The binder covers a mixed surface on a DUF6968 domain-containing protein from Alphaproteobacteria: a stretch of strands, a helix bearing arginines and leucines, and neighbouring loops with exposed hydrophobic side chains. It is a helical minibinder of 86 residues.

Target sequence: MAFVERTFSAPEGEVLAHFEAPYLAPGGEYRCRWRIQWPDRISSQETAGIDSIQALMLAMRRARLDLEQSDCLKAGTLTYLDQTDLDLPPGWGLGPLYDSGRPPVE

Starting binder sequence: SKEERLKYILKEFEKAYEAVSKKLEEKFKGDPEELKNLKELLEKLKEKAKKETDPNKIQMMIDTLEIARRHPEVSKKMLEAVLNLD

Folding the sequences together gives this model.
């Protein structure tokens, strides 16, 4: 069950970003599962954080990176509200709260 | 290219790995058994990263290393967690 989600448009169909509610794992860390449902595949991972907000924030960053690596975004055909700005936290690095990581690609 | 991105992210992983290793050596200087255990977890993570081909998964490992560097008191918990997330 999604806690929060966003739908994107692609030529092959809708792409759904889906985040489950962060939960306390038996080891004492918080985990958050993110999922990208493409028309032809699903990408999914869990992230781990010290608290539920960190786990969710990291899940959004990892999902953003998955979307950024797609051929659809590279081609300019993956959109949110008719724009290529996906309005998600930056996918590379931990962002301004930690360190700025930049991919090597131009 | 995907291979250039993977090479870049592995280089970033190595930087994070070295920074955490130095931090843990300082923090746990007085507890050599715990330091040994933490170094074993770090080495397991390094071996996992070398086998990984998905830059997103390597970035997740970097996330964990940065958390452990900033908060060494939870480093064992976080390193164990990331080794079990795959």
């Amino acid at each position: 069950m999604a806690f929060v989600e966003r739908t994107f448009s692609a030529p092959e169909g809708e792409v759904l970003a889906h985040f489950e509610a962060p939960y306390l794992a038996p080891g004492g860390e918080y985990r958050c599962r993110w999922r990208i449902q493409w028309p032809d595949r699903i990408s999914s991972q869990e992230t781990a954080g010290i608290d539920s907000i960190q786990a969710l924030m990291l899940a959004m960053r990892r999902a953003r990176l998955d979307l950024e690596q797609s051929d659809c975004l590279k081609a300019g055909t993956l959109t949110y509200l008719d724009q290529t700005d996906l309005d998600l936290p930056p996918g590379w690095g931990l962002g301004p709260l930690y360190d700025s990581g930049r991919p090597p690609v131009e | 290219s995907k291979e250039e991105r993977l090479k870049y992210i592995l280089k970033e992983f190595e930087k994070a790995y070295e920074a955490v290793s130095k931090k843990l050596e300082e923090k746990f200087k007085g507890d050599p058994e715990e330091l040994k255990n933490l170094k074993e977890l770090l080495e397991k993570l390094k071996e996992k990263a070398k086998k990984e081909t998905d830059p997103n998964k390597i970035q997740m490992m970097i996330d964990t290393l940065e958390i452990a560097r900033r908060h060494p008191e939870v480093s064992k918990k976080m390193l164990e967690a990331v080794l079990n997330l795959d």

None of these binders has been made or tested; all structures and binding effects are predictions. At the start, the binder's third helix lies against the target helix around Arg62, while its fourth helix covers target Glu29 and the stretch from Ala48 to Ile50.

## Design 1: D54E

What happens when D54E lengthens an acidic side chain in the loop before the binder's third helix?

Result: Predicted affinity falls. Binder Asp54 only grazes target Gln45 and Gln69, and with glutamate the complex cannot be modelled reliably, so the contacts leave the loss unexplained. Aspartate stays.

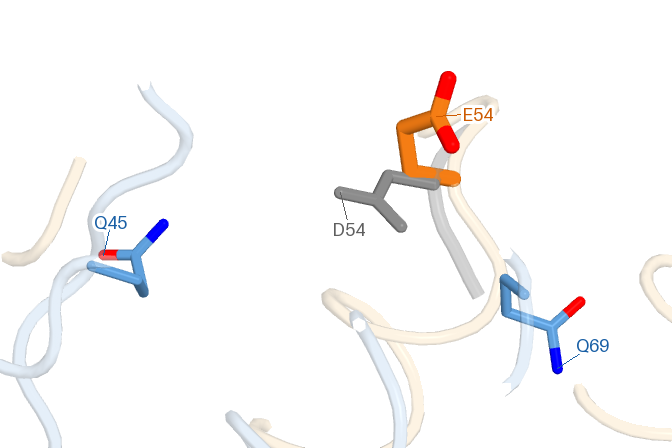
D54E near target Gln45 and Gln69, with the old side chain gray, the new one orange and target residues blue. Dashes in these pictures mark polar contacts in a single prediction; a bond that most other predictions lack is treated as absent in the text.

## Design 2: V74I

How does the complex respond to V74I, which adds one carbon in the binder's fourth helix?

Result: A large predicted loss, and the swap is dropped. Binder Val74 rests against target Ile50, whereas the isoleucine version finds no dependable placement. A larger side chain branched close to the backbone may fit poorly here.

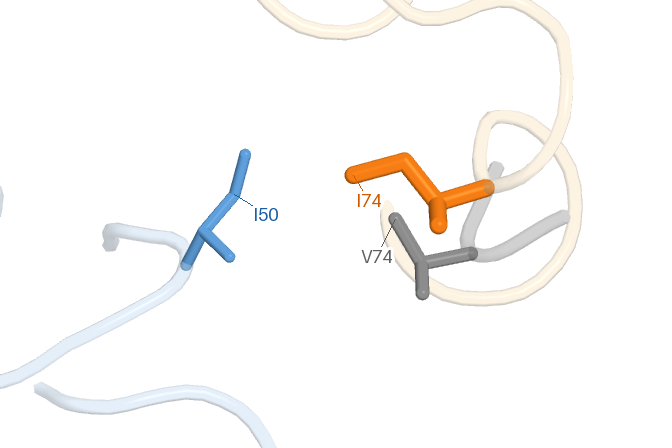
V74I beside target Ile50.

## Design 3: M60Q

What does M60Q do by putting an amide in place of methionine in the binder's third helix?

Result: Predicted affinity rises, making this the best design so far. Binder Met60 merely brushes target Gln45, Glu46 and Arg62. Gln60 hydrogen bonds to the backbone of target Glu46 and lies against Thr47, suggesting that the amide satisfies a polar group that methionine cannot. Binder Pro55 and Gln59 also gain contact with target Trp92, though Gln59 leaves target Leu65.

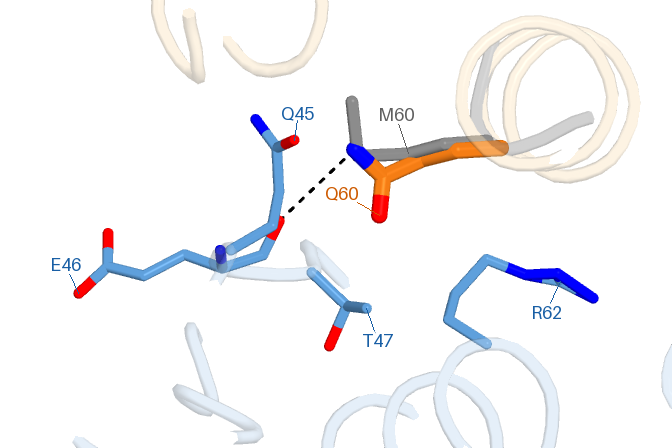
M60Q with target Gln45, Glu46, Thr47 and Arg62.

## Design 4: N56Q

Does length matter when N56Q extends an amide near the start of the binder's third helix?

Result: The swap is expected to reduce affinity and is set aside. Binder Asn56 hydrogen bonds to the backbone and side chain of target Arg62 and touches Leu65. Glutamine reaches target Trp34 but gives up the side-chain bond, and binder Ile9, Pro55 and Gln59 lose target Trp92. The extra length may nudge the binder out of position.

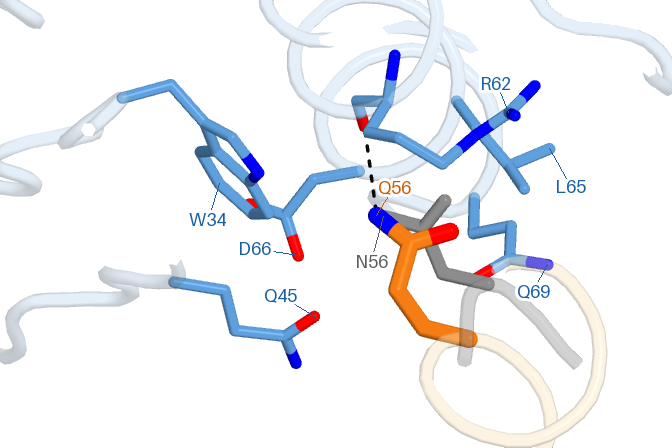
N56Q among target Trp34, Arg62 and Leu65.

## Design 5: A81K + D86N

What follows when A81K + D86N adds a positive charge to the binder's fourth helix and neutralizes its last side chain?

Result: Predicted affinity falls sharply, so neither swap is kept. Binder Ala81 sits against target Glu29, and binder Asp86 hardly meets target Gln45. Lysine near glutamate might look attractive, but no trustworthy arrangement emerges, and neither swap can be blamed alone.

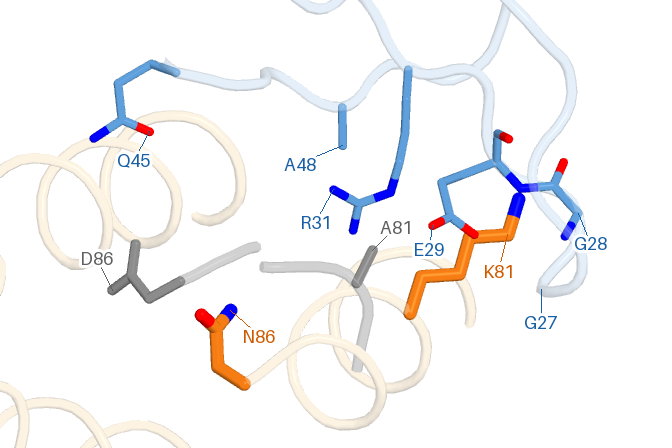
A81K + D86N with target Glu29, Arg31, Gln45 and Ala48.

## Design 6: V74H

How does a polar ring fare when V74H replaces the valine in the binder's fourth helix?

Result: A predicted gain, and His74 joins Gln60 in the best design so far. Like valine, histidine leans on target Ile50, while binder Lys77 loses target Gly27. These contacts do not explain the gain, though a flat ring may fit where branched isoleucine does not.

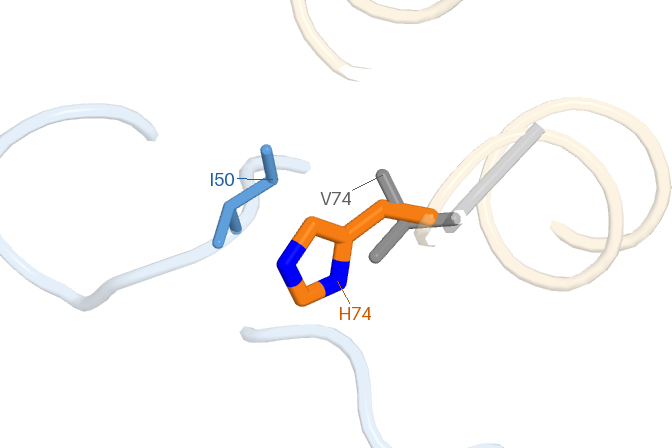
V74H next to target Ile50.

## Design 7: R5M

What is the effect of R5M, which removes a positive charge from the binder's first helix?

Result: Predicted affinity is essentially unchanged, and Arg5 stays. Methionine keeps arginine's contact with target Trp92 and removes a like-charge approach to target Lys74. Binder Asp86 loses a backbone hydrogen bond to target Gln45, perhaps offsetting any relief.

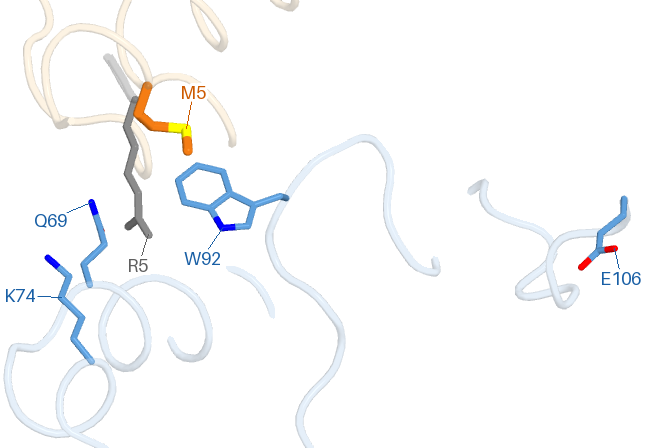
R5M with target Gln69, Lys74, Trp92 and Glu106.

## Design 8: N56D

What if N56D keeps the shape of binder Asn56 but makes it negative?

Result: This is predicted to destabilize the complex and is discarded. The hydrogen bonds to target Arg62 disappear, and the aspartate sits near target Asp66, which probably repels it. Binder Glu66 and Ile67 pick up target Leu97, but contacts with target Trp92 and Gln45 are lost.

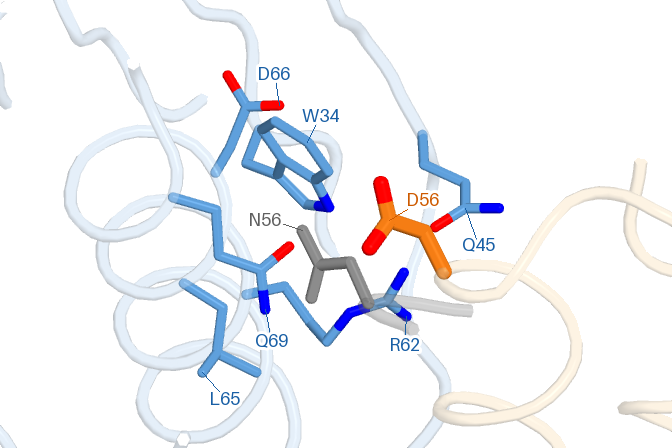
N56D near target Arg62, Leu65 and Asp66.

## Design 9: Y8T

What comes of Y8T, which trades an aromatic ring for a small side chain in the binder's first helix?

Result: Predicted affinity holds about level, so Tyr8 remains. Neither residue has a lasting contact with the target here. Elsewhere, binder Ile67 gains target Tyr98, while contacts along target Trp92 to Leu94 slip away.

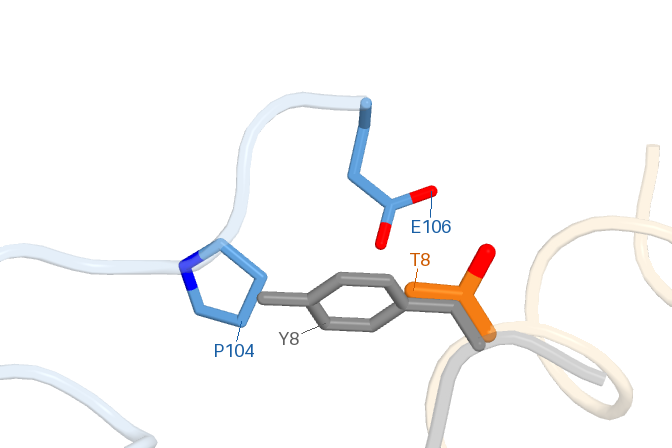
Y8T with target Pro104 and Glu106.

## Design 10: N56W

How does the interface take N56W, which puts the largest side chain at binder position 56?

Result: The predicted loss is large, and asparagine is retained. Tryptophan lies on target Leu65 and Asp66 without the hydrogen bonds to Arg62. Other binder residues lose target Trp92 and Gln45 and meet Gln69, Pro96 and Ser100, suggesting that the bulk displaces the binder.

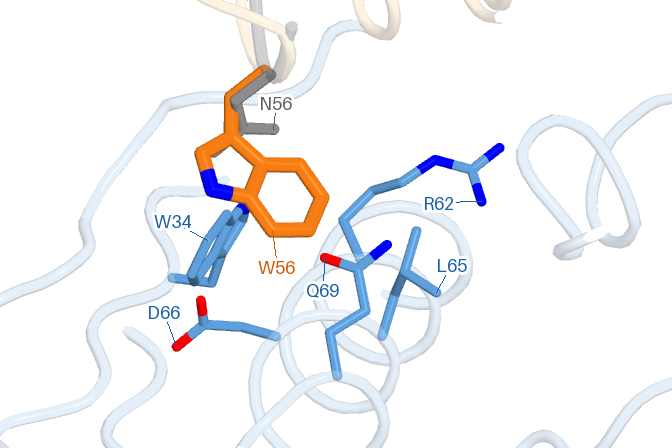
N56W near target Arg62, Leu65 and Asp66, with the old binder laid onto the new pose.

## Design 11: Q60E

What changes when Q60E turns the amide of binder Gln60 into an acid?

Result: Predicted affinity falls, and glutamine stays. In the best design so far, Gln60 touches target Thr47 and Arg62. Glutamate keeps Thr47 and hydrogen bonds to the backbone of target Ala48, but leaves Arg62, and contacts with target Trp92 and Leu94 are lost elsewhere. Partly burying a charge may cost more than the new bond returns.

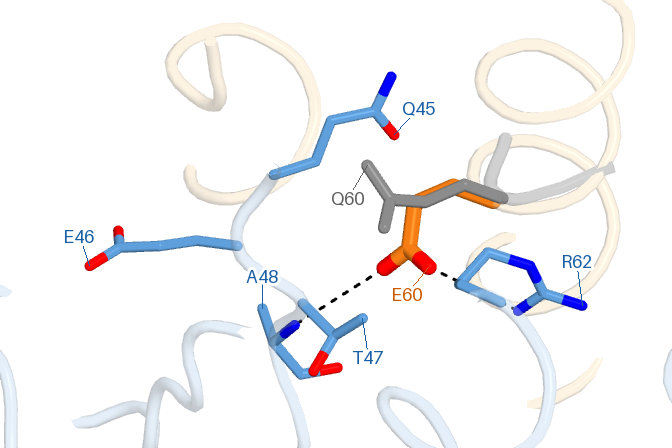
Q60E among target Glu46, Thr47, Ala48 and Arg62.

## Design 12: P55I + K77M

What happens when P55I + K77M places hydrophobic side chains in the binder's third and fourth helices?

Result: The pair is predicted to stabilize the complex, and both swaps are carried forward. Binder Ile55 meets target Trp92, as proline does. Binder Met77 gives up lysine's hydrogen bond to the backbone of target Gly28, but still rests there and also reaches Glu29 and Ile50. Binder Tyr8 gains target Trp92, and binder Arg70 bonds to the backbone of target Tyr98. Broader nonpolar packing is a plausible cause, though the credit cannot be divided.

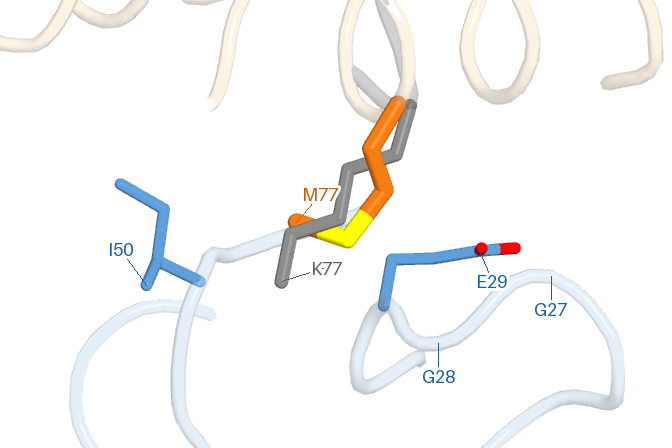
K77M with target Gly27, Gly28, Glu29 and Ile50.

## Design 13: I9L + M77A

Where does I9L + M77A lead, reshaping a side chain in the binder's first helix and shortening one in its fourth?

Result: To a predicted loss, so both swaps are dropped. Binder Leu9 keeps isoleucine's contact with target Trp92, although binder Tyr8 loses it. Ala77 scarcely reaches the target, giving up methionine's packing against Gly28, Glu29 and Ile50. That gap may matter, but its effect is not isolated.

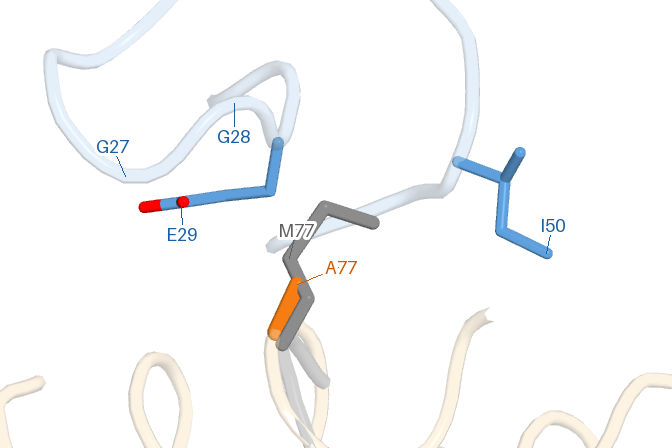
M77A beside target Gly28, Glu29 and Ile50.

## Design 14: Q60E + A81V

How does glutamate at binder position 60 behave alongside a larger residue in the fourth helix, in Q60E + A81V?

Result: The combination is expected to reduce affinity and is not kept. Binder Glu60 touches target Arg62 but lacks glutamine's bond to the Glu46 backbone and its contact with Thr47. Binder Val81 keeps target Glu29 and adds Ala48, which binder Met78 loses. The outcome agrees with Q60E alone, leaving valine's effect uncertain.

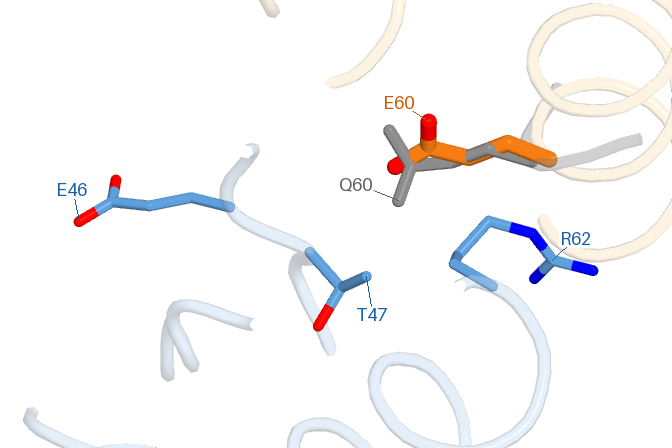
Q60E with target Glu46, Thr47 and Arg62.

## Design 15: D63Q + H74M

What if D63Q + H74M neutralizes an acid in the binder's third helix and replaces the ring in its fourth?

Result: Predicted affinity falls steeply, and the pair is rejected. Binder Asp63 forms salt bridges with target Arg61 and Arg62; glutamine loses them, while keeping target Leu58 and adding Leu94. Binder Met74 still touches target Ile50. Hydrogen bonds to the backbone of target Gly93 and Tyr98 also vanish. Lost charge pairing is a likely contributor, but either swap could matter.

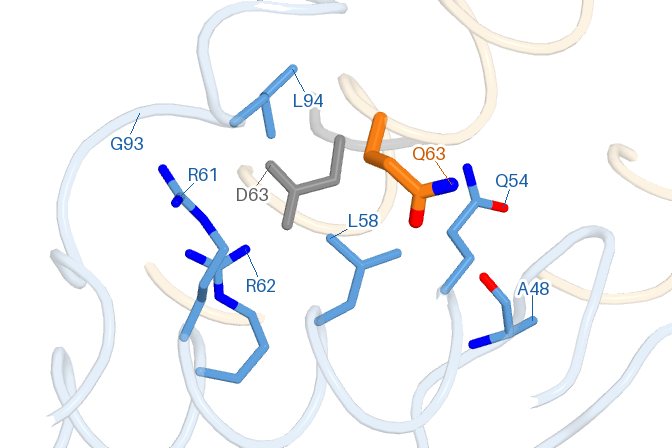
D63Q among target Leu58, Arg61, Arg62 and Leu94.

## Design 16: N56L

How does N56L compare, with a nonpolar side chain shaped much like binder Asn56?

Result: No clear change in affinity is predicted, so asparagine stays. Leucine forgoes the hydrogen bonds to target Arg62 but nestles among Trp34, Arg62, Leu65 and Asp66. Packing apparently can stand in for those bonds, even with some contacts lost elsewhere.

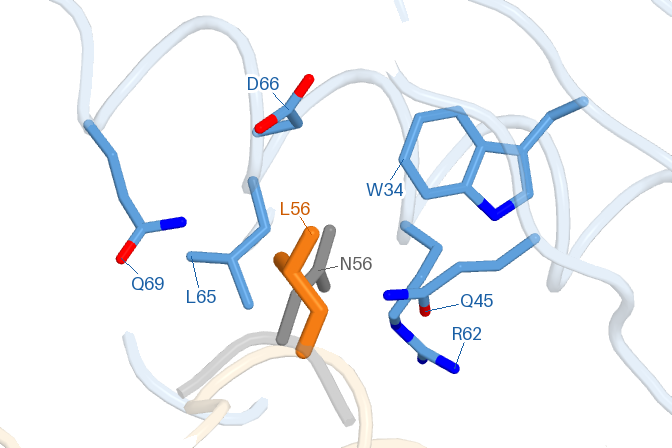
N56L with target Trp34, Arg62, Leu65 and Asp66.

## Design 17: N56T + L85I

What does N56T + L85I do by moving side-chain branches closer to the backbone in the binder's third helix and tail?

Result: It is predicted to destabilize the complex, and neither swap stays. Binder Thr56 touches target Trp34 and Arg62 without asparagine's hydrogen bonds. Binder Ile85 keeps target Glu46 but trades Arg31 and Thr47 for Gln45. Binder Asp63 also loses its salt bridge to target Arg61. Either site could be responsible.

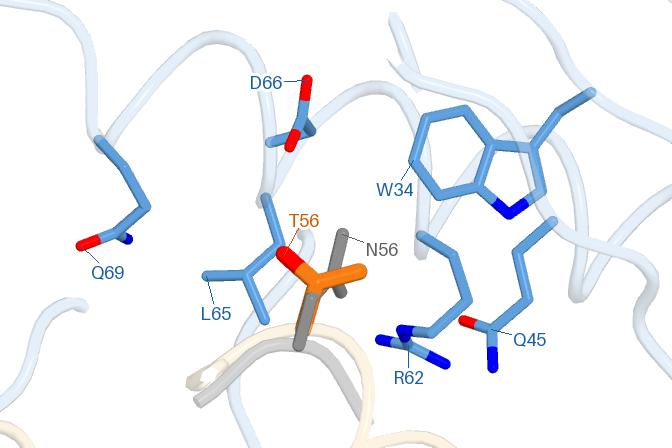
N56T near target Trp34, Arg62 and Leu65.

## Design 18: S1A + R70Q

What follows when S1A + R70Q alters the binder's first residue and removes a charge at the end of its third helix?

Result: Predicted affinity stays about the same, and the swaps are not adopted. Binder position 1 has no persistent target contact either way. Binder Arg70 rests on target Tyr98 and bonds to its backbone, whereas glutamine only skims target Gly95 to Leu97, so the arginine's contacts appear dispensable.

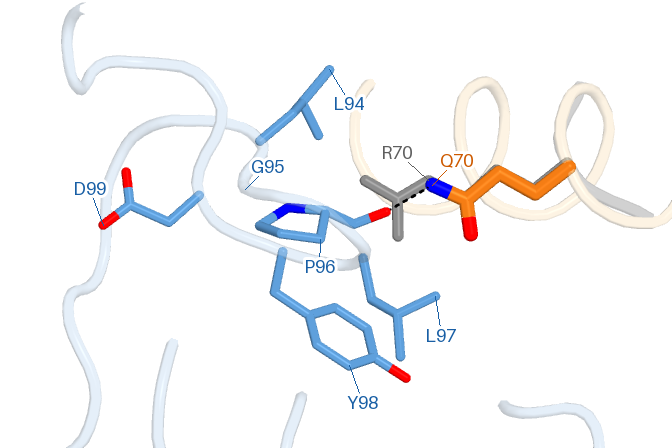
R70Q beside target Gly95, Pro96, Leu97 and Tyr98.

## What this target wants

The best design overall is design 12, carrying P55I + M60Q + V74H + K77M. It has a large predicted gain in affinity over the start and a confidently modelled interface.

Final binder sequence: SKEERLKYILKEFEKAYEAVSKKLEEKFKGDPEELKNLKELLEKLKEKAKKETDINKIQQMIDTLEIARRHPEHSKMMLEAVLNLD

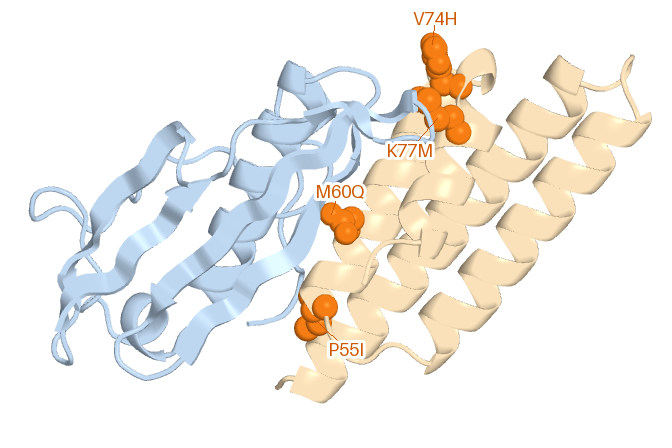
The whole final complex, with the target pale blue, the binder pale orange and the side chains of P55I + M60Q + V74H + K77M as orange spheres.

The predictions favor a polar centre on the binder's third helix. Binder Asp63 pairs with target Arg61 and Arg62, and a neutral amide at binder position 60 reaches the backbone of target Glu46, outperforming methionine and glutamate. Binder position 56 takes asparagine or similarly shaped leucine against target Arg62 and Leu65.

Around that centre, they favor broad packing. Binder Ile67, His71, His74, Met77 and Met78 surround target Ile50, while binder Tyr8, Ile9 and Ile55 gather at target Trp92. Binder Ala81 and Leu85 cover the target's strands. The preference for histidine at 74 rests on a single swap, whereas Ile55 and Met77 earn their gain together.

The predictions argue against glutamine, aspartate or tryptophan at binder position 56, glutamate at 54 or 60, and isoleucine at 74. Less certainly, because the swaps come in pairs, they also discourage neutralizing binder Asp63, shortening Met77 or enlarging Ala81.